Biochemist: The target is acetaldehyde dehydrogenase from Pseudomonadota, an enzyme that oxidizes acetaldehyde, and the chain here may be just one domain of it. The binder is a nanobody. Residues are counted sequentially along each chain, not by an antibody scheme.
Target sequence: MPDRVVFTPSALALTRRLRETFGPLIFHLSGGCCEGSAPMCFRQSDFRVGAQDVRLGMIEGCPFYVGPAQFNYWACCQLTVDVTTDGGDSFSLEAAEGVRFIVRSRLFTDEEVAELEAAGPPPAGPIGPRPTAV
Starting nanobody: QVQLVETGGGLVQAGGSLRLSCATSGFTISLRLLGWYRQAPGKERELVASIYPYGSTDYADSVKGRFTISRDNAKNTISLEMNSLKPDDTAVYYCNIILGPGRALDNWGQGTQVTVSS

Here is the predicted structure of the unmutated complex.
């Protein structure tokens, strides 16, 4: 089964450095206004996954989520996460290194679509116990 | 090679119905984001109906409740059922793969003309 999200070598290296500094991470790609929306990288303890957020995969033990509206658009695409040096200010953890995560996409091939159909849709919502505080 | 062939257009009186069909080849339509667009004379092409990879649909406000998009993955066809047609629905209708907000595959068919007389 093809991965729905993949990281370039530079994105993996950055992820490892951030995990060493901040502990367990989480990535979230929300409905943005801009082409190639940028995923946000948070400490897992600092981010609350929505019940409808879709988990596209696990990267170095760190979950990658997309908002439900974004999933509607990207479900047919493999996302590639890369790093750019020109991204401005952000609450995302990689901003401390003067860089940004960015996303590129490609359509899945017909063969990949067949495998993804057989596997069914990705899971939604938090992994395991998490606060559903009232 | 990707091909999209739209059919089913014609002249119809206001209040009438038409069913458009889009025959696709060169790719599977399974798990694709697909849509119907229309372009009236002197206007920009606009998306009027979408069908998402896992089956949900979305419609422009101007056609909501009157138009229905569907797909038949086994036949590689996308359909648009149009009911309660109005003169303002007069346009050339196109199907395509939707690549993202405001973007479609840069490979358009000839379209099918729909003309609604009052």
């Amino acid at each position: 089964m093809p991965d729905r999200v993949v990281f370039t070598p530079s994105a993996l290296a950055l992820t490892r450095r951030l995990r060493e500094t901040f502990g367990p991470l989480i990535f979230h790609l929300s409905g943005g206004c801009c082409e190639g929306s940028a995923p946000m990288c948070f400490r897992q303890s600092d981010f609350r996954v929505g019940a409808q957020d879709v988990r596209l995969g696990m990267i170095e033990g760190c979950p990658f989520y997309v908002g439900p509206a974004q999933f509607n658009y990207w479900a047919c695409c493999q996302l590639t996460v890369d790093v750019t040096t020109d991204g401005g200010d952000s609450f995302s953890l990689e901003a401390a290194e003067g860089v940004r995560f960015i996303v590129r996409s490609r359509l899945f091939t017909d063969e990949e679509v067949a495998e993804l159909e057989a596997a069914g849709p990705p899971p939604a919502g938090p992994i395991g116990p998490r606060p559903t505080a009232v | 090679q990707v091909q999209l062939v739209e059919t089913g257009g014609g002249l119809v009186q206001a209040g009438g119905s038409l069913r458009l069909s889009c025959a696709t080849s060169g790719f599977t339509i399974s798990l694709r984001l697909l849509g119907w667009y229309r372009q009236a004379p002197g206007k920009e092409r606009e998306l009027v109906a979408s069908i998402y990879p896992y089956g949900s649909t979305d419609y422009a406000d101007s056609v909501k409740g009157r138009f229905t998009i569907s797909r038949d993955n086994a036949k590689n066809t996308i359909s648009l059922e149009m009911n309660s047609l109005k003169p303002d629905d007069t346009a050339v209708y196109y199907c395509n793969i939707i690549l993202g907000p405001g973007r479609a595959l840069d490979n358009w068919g000839q379209g099918t003309q729909v003309t609604v007389s009052s």
Where on the target does the nanobody sit?

Structural biologist: Mostly on two helical stretches of the target, one with Phe71, Asn72, Tyr73 and Ala75, the other with Val113, Leu116 and Glu117. Loop residues Arg4, Cys76, Gly120, Pro121 and Pro122 surround them, with Leu107 on a strand. It is a largely greasy, partly aromatic surface with a few charges. Structures and outcomes alike are computed, not measured: each change in binding is read from how a structure prediction model rates that variant's interface.

Biochemist: The first step combines Y54L in CDR2 with L99V in CDR3. How does the pair fare?

Structural biologist: It is predicted to weaken binding greatly, so the baseline stays. In the starting design, the nanobody's Tyr54 hydrogen-bonds to the target's Arg4 and lies against Phe71, Ala75 and Pro121, while Leu99 rests on the target's Leu107. The variant's placement is too uncertain to read new contacts. Leucine has neither a hydroxyl nor an aromatic ring, which may be part of the loss, but L99V changes too.

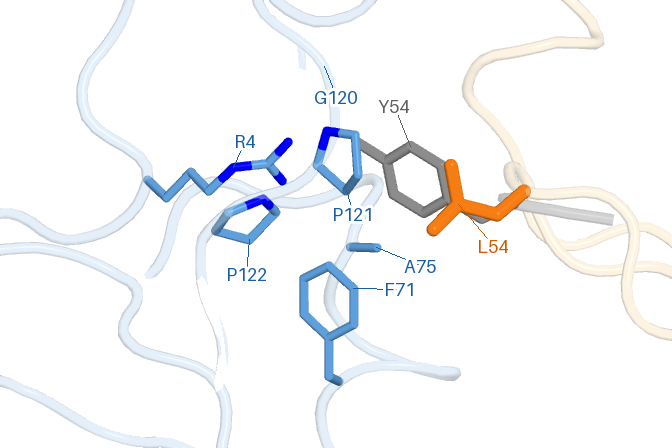
Close-up of Y54L laid onto the earlier design's pose, with the old side chain in gray, the new one in orange and target residues, including Arg4, Phe71 and Pro121, in blue. Each close-up shows one of several predicted models, with close polar atoms joined by dashes; only those that persist from model to model count as bonds in the text.

Biochemist: Next come two CDR1 substitutions, L31I and L33D. What happens?

Structural biologist: The pair ranks far worse, and the baseline is unchanged. Before the change, the nanobody's Leu31 nestles among the target's Val113, Leu116 and Glu117, and Leu33 sits on the target's Tyr73. Neither new side chain can be placed reliably. Aspartate brings a negative charge to a spot where leucine met an aromatic ring, a plausible cost, though L31I can't be cleared.

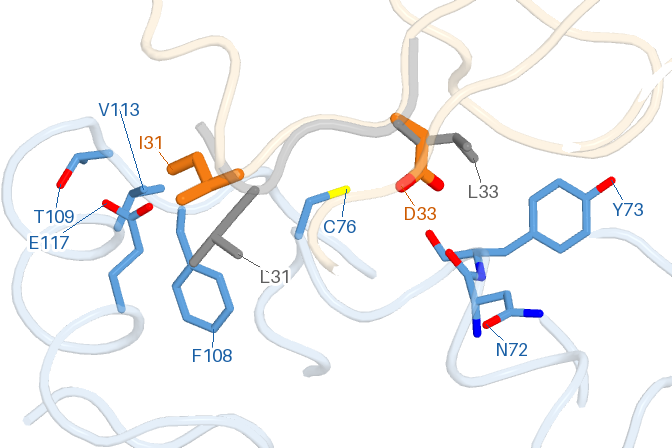
Close-up of L31I and L33D laid onto the earlier design's pose, near the target's Tyr73, Val113 and Glu117.

Biochemist: Then Y52W in CDR2 is paired with I98L in CDR3. Does the larger aromatic ring help?

Structural biologist: The pair comes out behind in the prediction and is not kept. The nanobody's Tyr52 rests on the target's Asn72 in the baseline, whereas Ile98 has no lasting contact. The model gives no dependable position for either replacement. Tryptophan's extra bulk may fit poorly beside Asn72, but the two substitutions can't be separated.

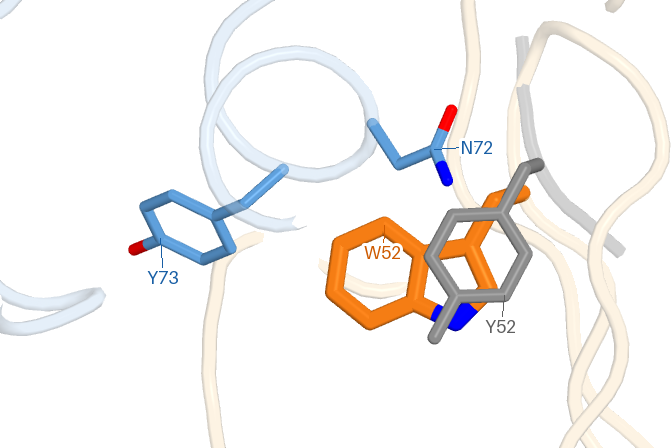
Close-up of Y52W beside the target's Asn72 and Tyr73.

Biochemist: The following step joins T28S in CDR1 to G102F in CDR3. One trims a side chain, the other adds a large ring. What is the result?

Structural biologist: This pair is predicted to strengthen binding, and it becomes the new baseline. The contacts shift rather than simply grow. Thr28 had a backbone hydrogen bond to the target's Asp110 and touched Val113; Ser28 keeps only a faint contact with Asp110. Phe102 makes no steady contact, as Gly102 made none. Elsewhere, the nanobody's Leu31 now also reaches the target's Ala75 and Cys76. Arg32 gives up its salt bridge with Asp110 and its hydrogen bond to the backbone of Phe108, and leans on Cys76 instead. Tyr54 loses Ala75. The broader nonpolar contact of Leu31 may outweigh the lost polar ones, but which substitution matters is unknown.

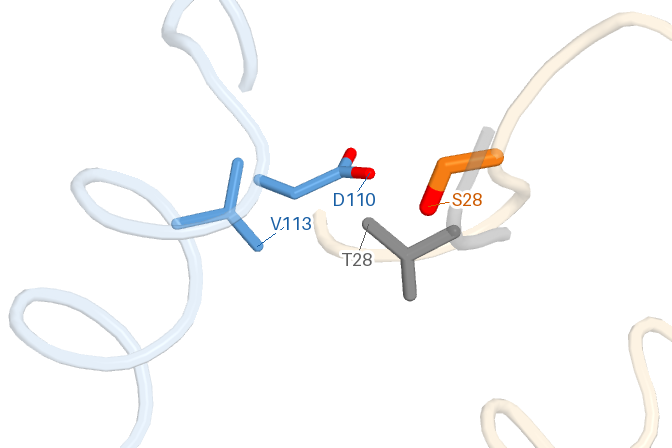
Close-up of T28S near the target's Asp110 and Val113.

Biochemist: On that baseline, L34M in CDR1 is combined with I98L in CDR3. Both exchange one greasy side chain for another. Is that harmless?

Structural biologist: No, the pair is predicted to bind much worse and is dropped. Yet the nanobody's Leu34 has no steady contact with the target, and Ile98 only grazes its Tyr73. The new side chains have no trustworthy placement, so the contacts don't explain the size of the drop. One possibility is that these residues matter to the loops' own packing, where a change of shape could be costly.

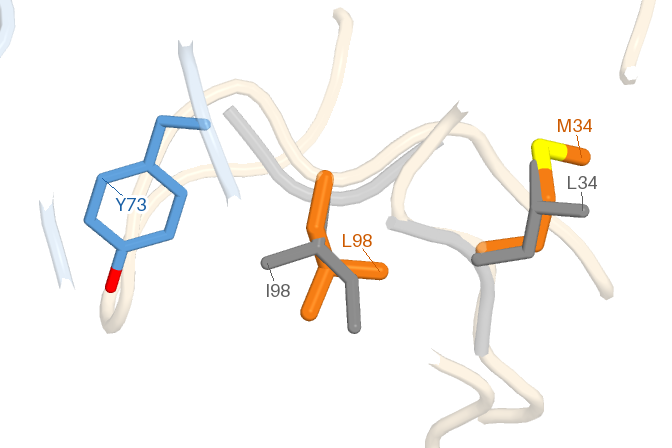
Close-up of L34M and I98L laid onto the earlier design's pose, with the target's Tyr73.

Biochemist: Y52F then removes just the hydroxyl at that CDR2 position, alongside L99F in CDR3. Where does this land?

Structural biologist: Far behind the baseline, which stands. The nanobody's Tyr52 still lies on the target's Asn72, and Leu99 has slight contact with Cys33 and Tyr73. Neither phenylalanine is placed with confidence. Phenylalanine is much bulkier than leucine, so crowding at position 99 is one possible reason, but Y52F may contribute.

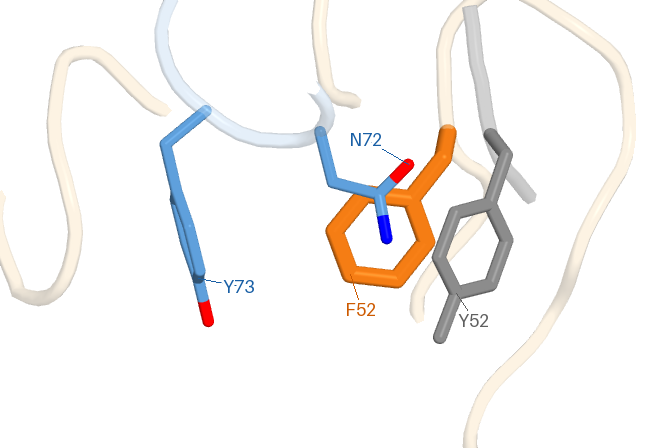
Close-up of Y52F beside the target's Asn72 and Tyr73.

Biochemist: L31I returns, now with P53V in CDR2. Does it do better in this company?

Structural biologist: It doesn't; the pair is predicted to weaken binding greatly and isn't carried forward. In the baseline, the nanobody's Leu31 touches the target's Ala75, Cys76, Val113, Leu116 and Glu117, and Pro53 covers Asn72 and Ala75. The variant's own contacts can't be read reliably. Isoleucine is as greasy as leucine but branches differently, so shape may matter at position 31. Both trials of L31I had a partner, however, so the doubt remains.

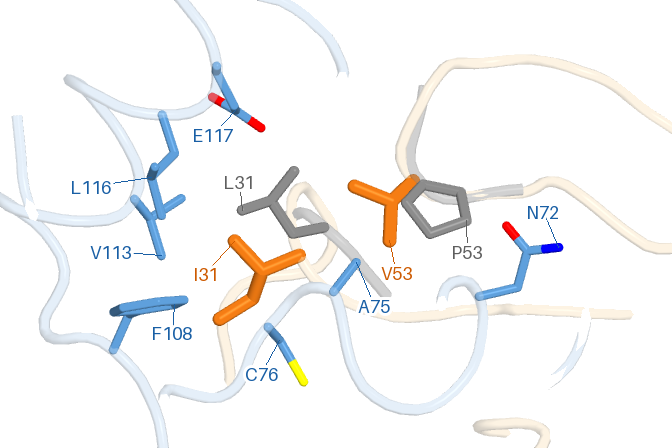
Close-up of L31I and P53V laid onto the earlier design's pose, near the target's Asn72, Ala75, Val113 and Leu116.

Biochemist: Next is L33G in CDR1 with P101R in CDR3. Both residues lie near the same target tyrosine. What does the model make of it?

Structural biologist: It ranks this pair worse, so the baseline holds. The nanobody's Leu33 and Pro101 both rest on the target's Tyr73. Gly33 keeps only a light touch on Asn72, while Arg101 gains a hydrogen bond from its backbone to Tyr73. Glycine has no side chain to cover the aromatic surface, which may cost more than that bond returns.

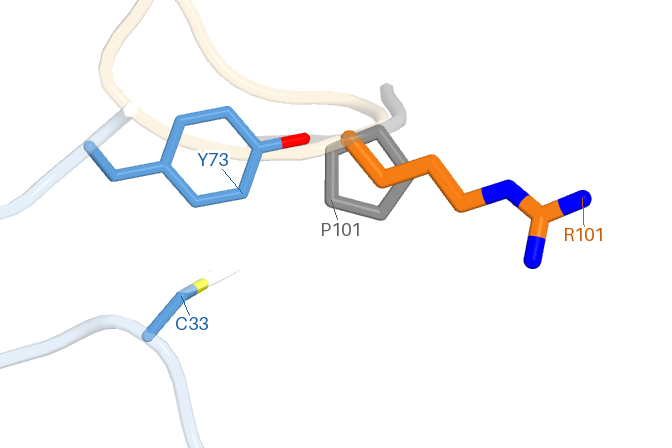
Close-up of P101R near the target's Cys33 and Tyr73.

Biochemist: Two small changes follow: S30A in CDR1 and G100A in CDR3. Do they register?

Structural biologist: Hardly; predicted binding is about the same, and the baseline is retained. The nanobody's Ser30 hydrogen-bonds to the target's Glu117, and Ala30, with no polar group on its side chain, has only light contact with Cys76, Val113 and Glu117. Gly100 brushes Cys33 and Tyr73; Ala100 keeps just Tyr73. The Ser30 bond may therefore add little, unless G100A offsets its loss.

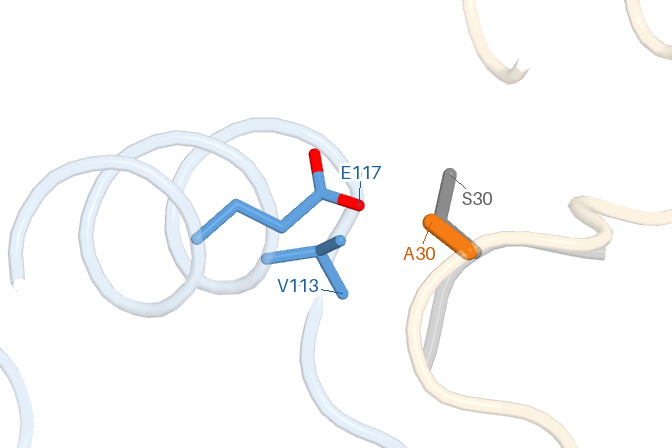
Close-up of S30A near the target's Val113 and Glu117.

Biochemist: Position 52 comes up again with Y52G, together with G100S in CDR3. One side chain disappears and another appears. Which way does it go?

Structural biologist: The pair comes out ahead in the prediction and becomes the baseline. The listed contacts actually thin out: Tyr52 lay on the target's Asn72, while Gly52 only skims it, and Ser100 keeps a slight contact with Tyr73 but not Cys33. So the contacts don't explain the gain. Less bulk at position 52 may suit the site, although G100S could equally be responsible.

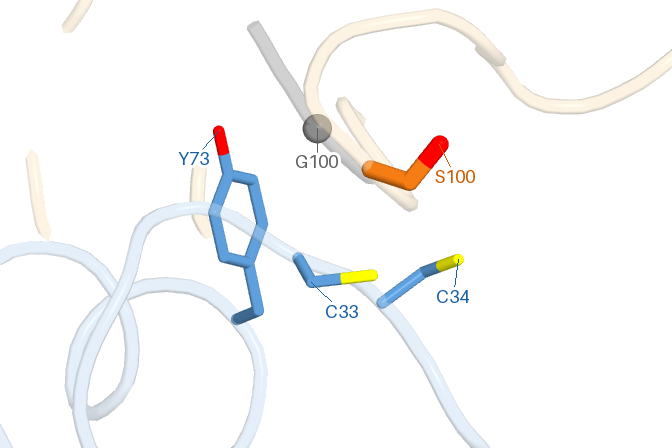
Close-up of G100S near the target's Cys33, Cys34 and Tyr73.

Biochemist: Now S30T and L33A, both in CDR1. Threonine keeps a hydroxyl, and alanine stays nonpolar. Is that enough?

Structural biologist: It isn't; the pair is predicted to bind far worse, and the baseline stays. Thr30 loses the nanobody's hydrogen bond to the target's Glu117 but gains contact with Val113. Ala33 still meets Asn72 and Tyr73, as Leu33 does. Alanine is smaller and probably covers less of that surface, though S30T clouds the comparison.

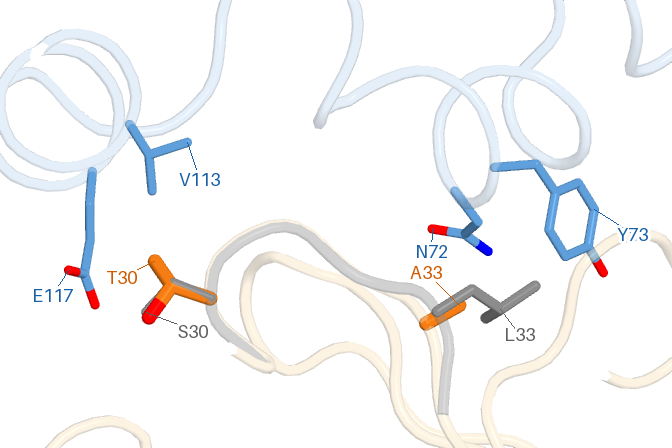
Close-up of S30T and L33A near the target's Asn72, Tyr73, Val113 and Glu117.

Biochemist: S30R in CDR1 then places a positive charge near the target's Glu117, while Y54H alters CDR2. Does the charge pay off?

Structural biologist: Not in this pair, which ranks far worse and is rejected. Arg30 does form a salt bridge with Glu117 and touches Val113. But Tyr54 had hydrogen bonds to the target's Arg4 and to the backbone of Leu116, plus contact with Phe71, Gly120 and Pro121; His54 keeps only Phe71 and Pro121. The lost tyrosine contacts may outweigh the new charge pairing.

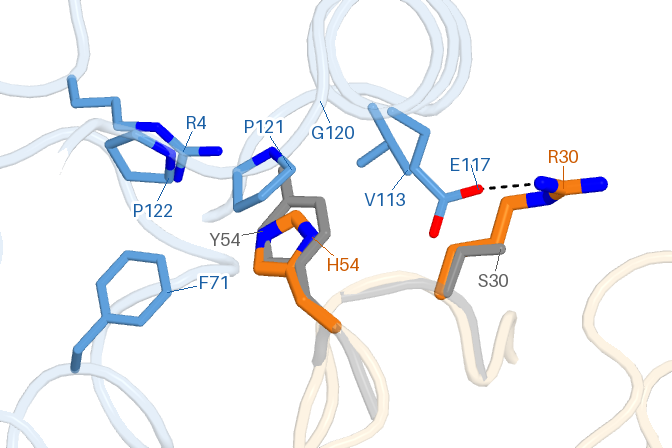
Close-up of S30R and Y54H near the target's Arg4, Phe71, Glu117 and Pro121.

Biochemist: R32M in CDR1 arrives with P53T in CDR2. What changes?

Structural biologist: Predicted binding drops sharply, and the baseline is kept. Met32 still rests on the target's Cys76, just as Arg32 does. Pro53, which covers Phe71, Asn72 and Ala75, gives way to a threonine with only faint contact with the last two. Nearby, the nanobody's Tyr54 gains Pro122 but loses its hydrogen bond to the backbone of Leu116. Threonine is more polar than proline, which may suit this greasy patch less, but R32M could also contribute.

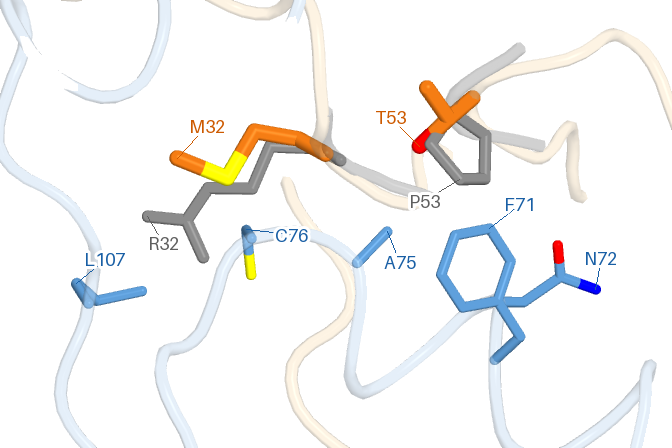
Close-up of R32M and P53T near the target's Phe71, Asn72, Ala75 and Cys76.

Biochemist: S30T appears again, this time with L99N in CDR3. How does that compare?

Structural biologist: It ranks worse, leaving the baseline in place. Thr30 again swaps the hydrogen bond to the target's Glu117 for contact with Val113. Asn99 actually has firmer contact with the target's Tyr73 than Leu99 does. The contacts alone don't settle the matter; a polar side chain may simply be less welcome at position 99.

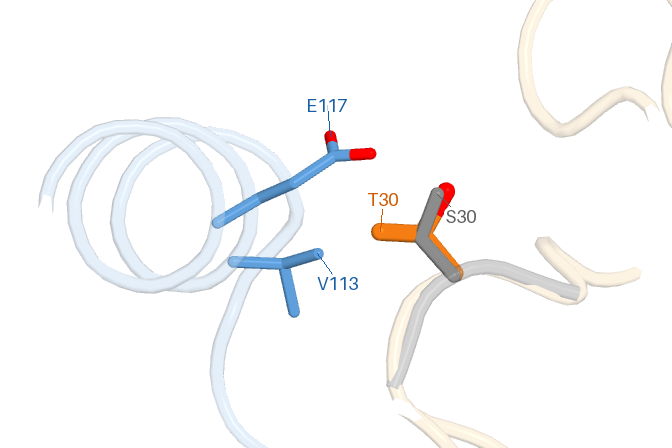
Close-up of S30T near the target's Val113 and Glu117.

Biochemist: And P53T with L99V, both seen before with other partners?

Structural biologist: Together they are predicted to weaken binding greatly, so the baseline remains. Thr53 keeps the target's Ala75 but loses Phe71 and Asn72, and the nanobody's Tyr54 again loses its hydrogen bond to the Leu116 backbone. Val99 has the same slight contact with Tyr73 as Leu99. The reduced cover from position 53 is the likelier cause, though not a proven one.

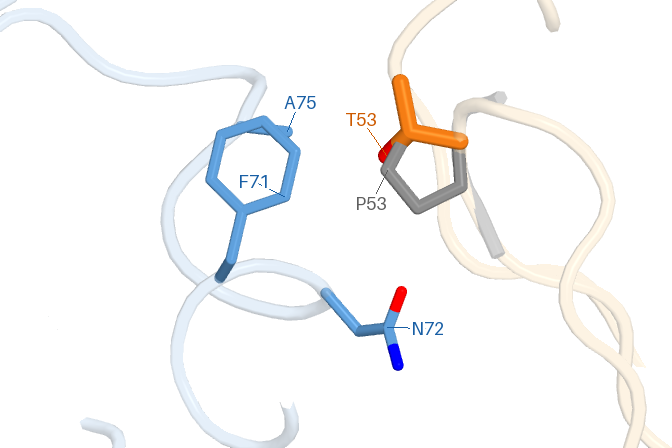
Close-up of P53T near the target's Phe71, Asn72 and Ala75.

Biochemist: Which design stands at the end?

Structural biologist: The one carrying T28S, Y52G, G100S and G102F. It is predicted to bind far better than the start, with moderate confidence in its modelled interface.
Final nanobody: QVQLVETGGGLVQAGGSLRLSCATSGFSISLRLLGWYRQAPGKERELVASIGPYGSTDYADSVKGRFTISRDNAKNTISLEMNSLKPDDTAVYYCNIILSPFRALDNWGQGTQVTVSS

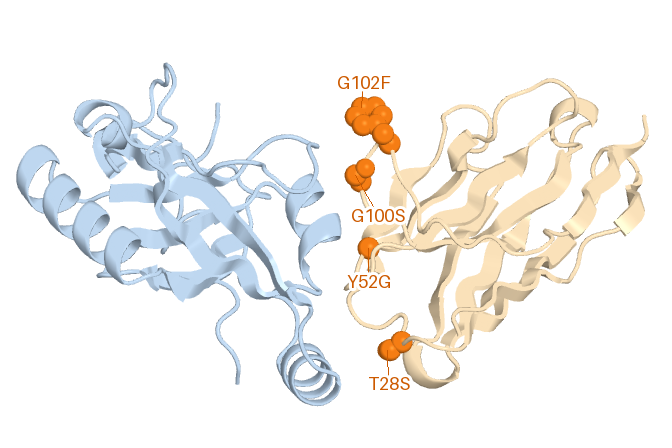
The whole final complex, with the target in pale blue, the binder in pale orange and the side chains that differ from the start as orange spheres.

Biochemist: What, then, does this target want from a binder?

Structural biologist: The predictions favor a tyrosine at position 54, whose ring lies on the target's Phe71 and Pro121 while its polar contacts reach Arg4 and the Leu116 backbone; leucine and histidine both sit in losing pairs. They favor leucine at 31, against Ala75, Cys76, Val113 and Leu116, and at 33, over Asn72 and Tyr73, where aspartate, glycine and alanine all accompany losses. Proline at 53 covers Phe71, Asn72 and Ala75, and valine and threonine fare poorly there.

Position 30 looks tolerant of alanine, but threonine and arginine appear only in losing pairs, so a new contact with Glu117 is no guarantee. At 52, glycine is in a winning pair while tryptophan and phenylalanine are in losing ones, so bulk there is best avoided. Leucine at 99 and isoleucine at 98 are safer left alone, despite their slight contacts. Every step changes two residues, so each of these lessons is a lead to test singly, not a settled rule.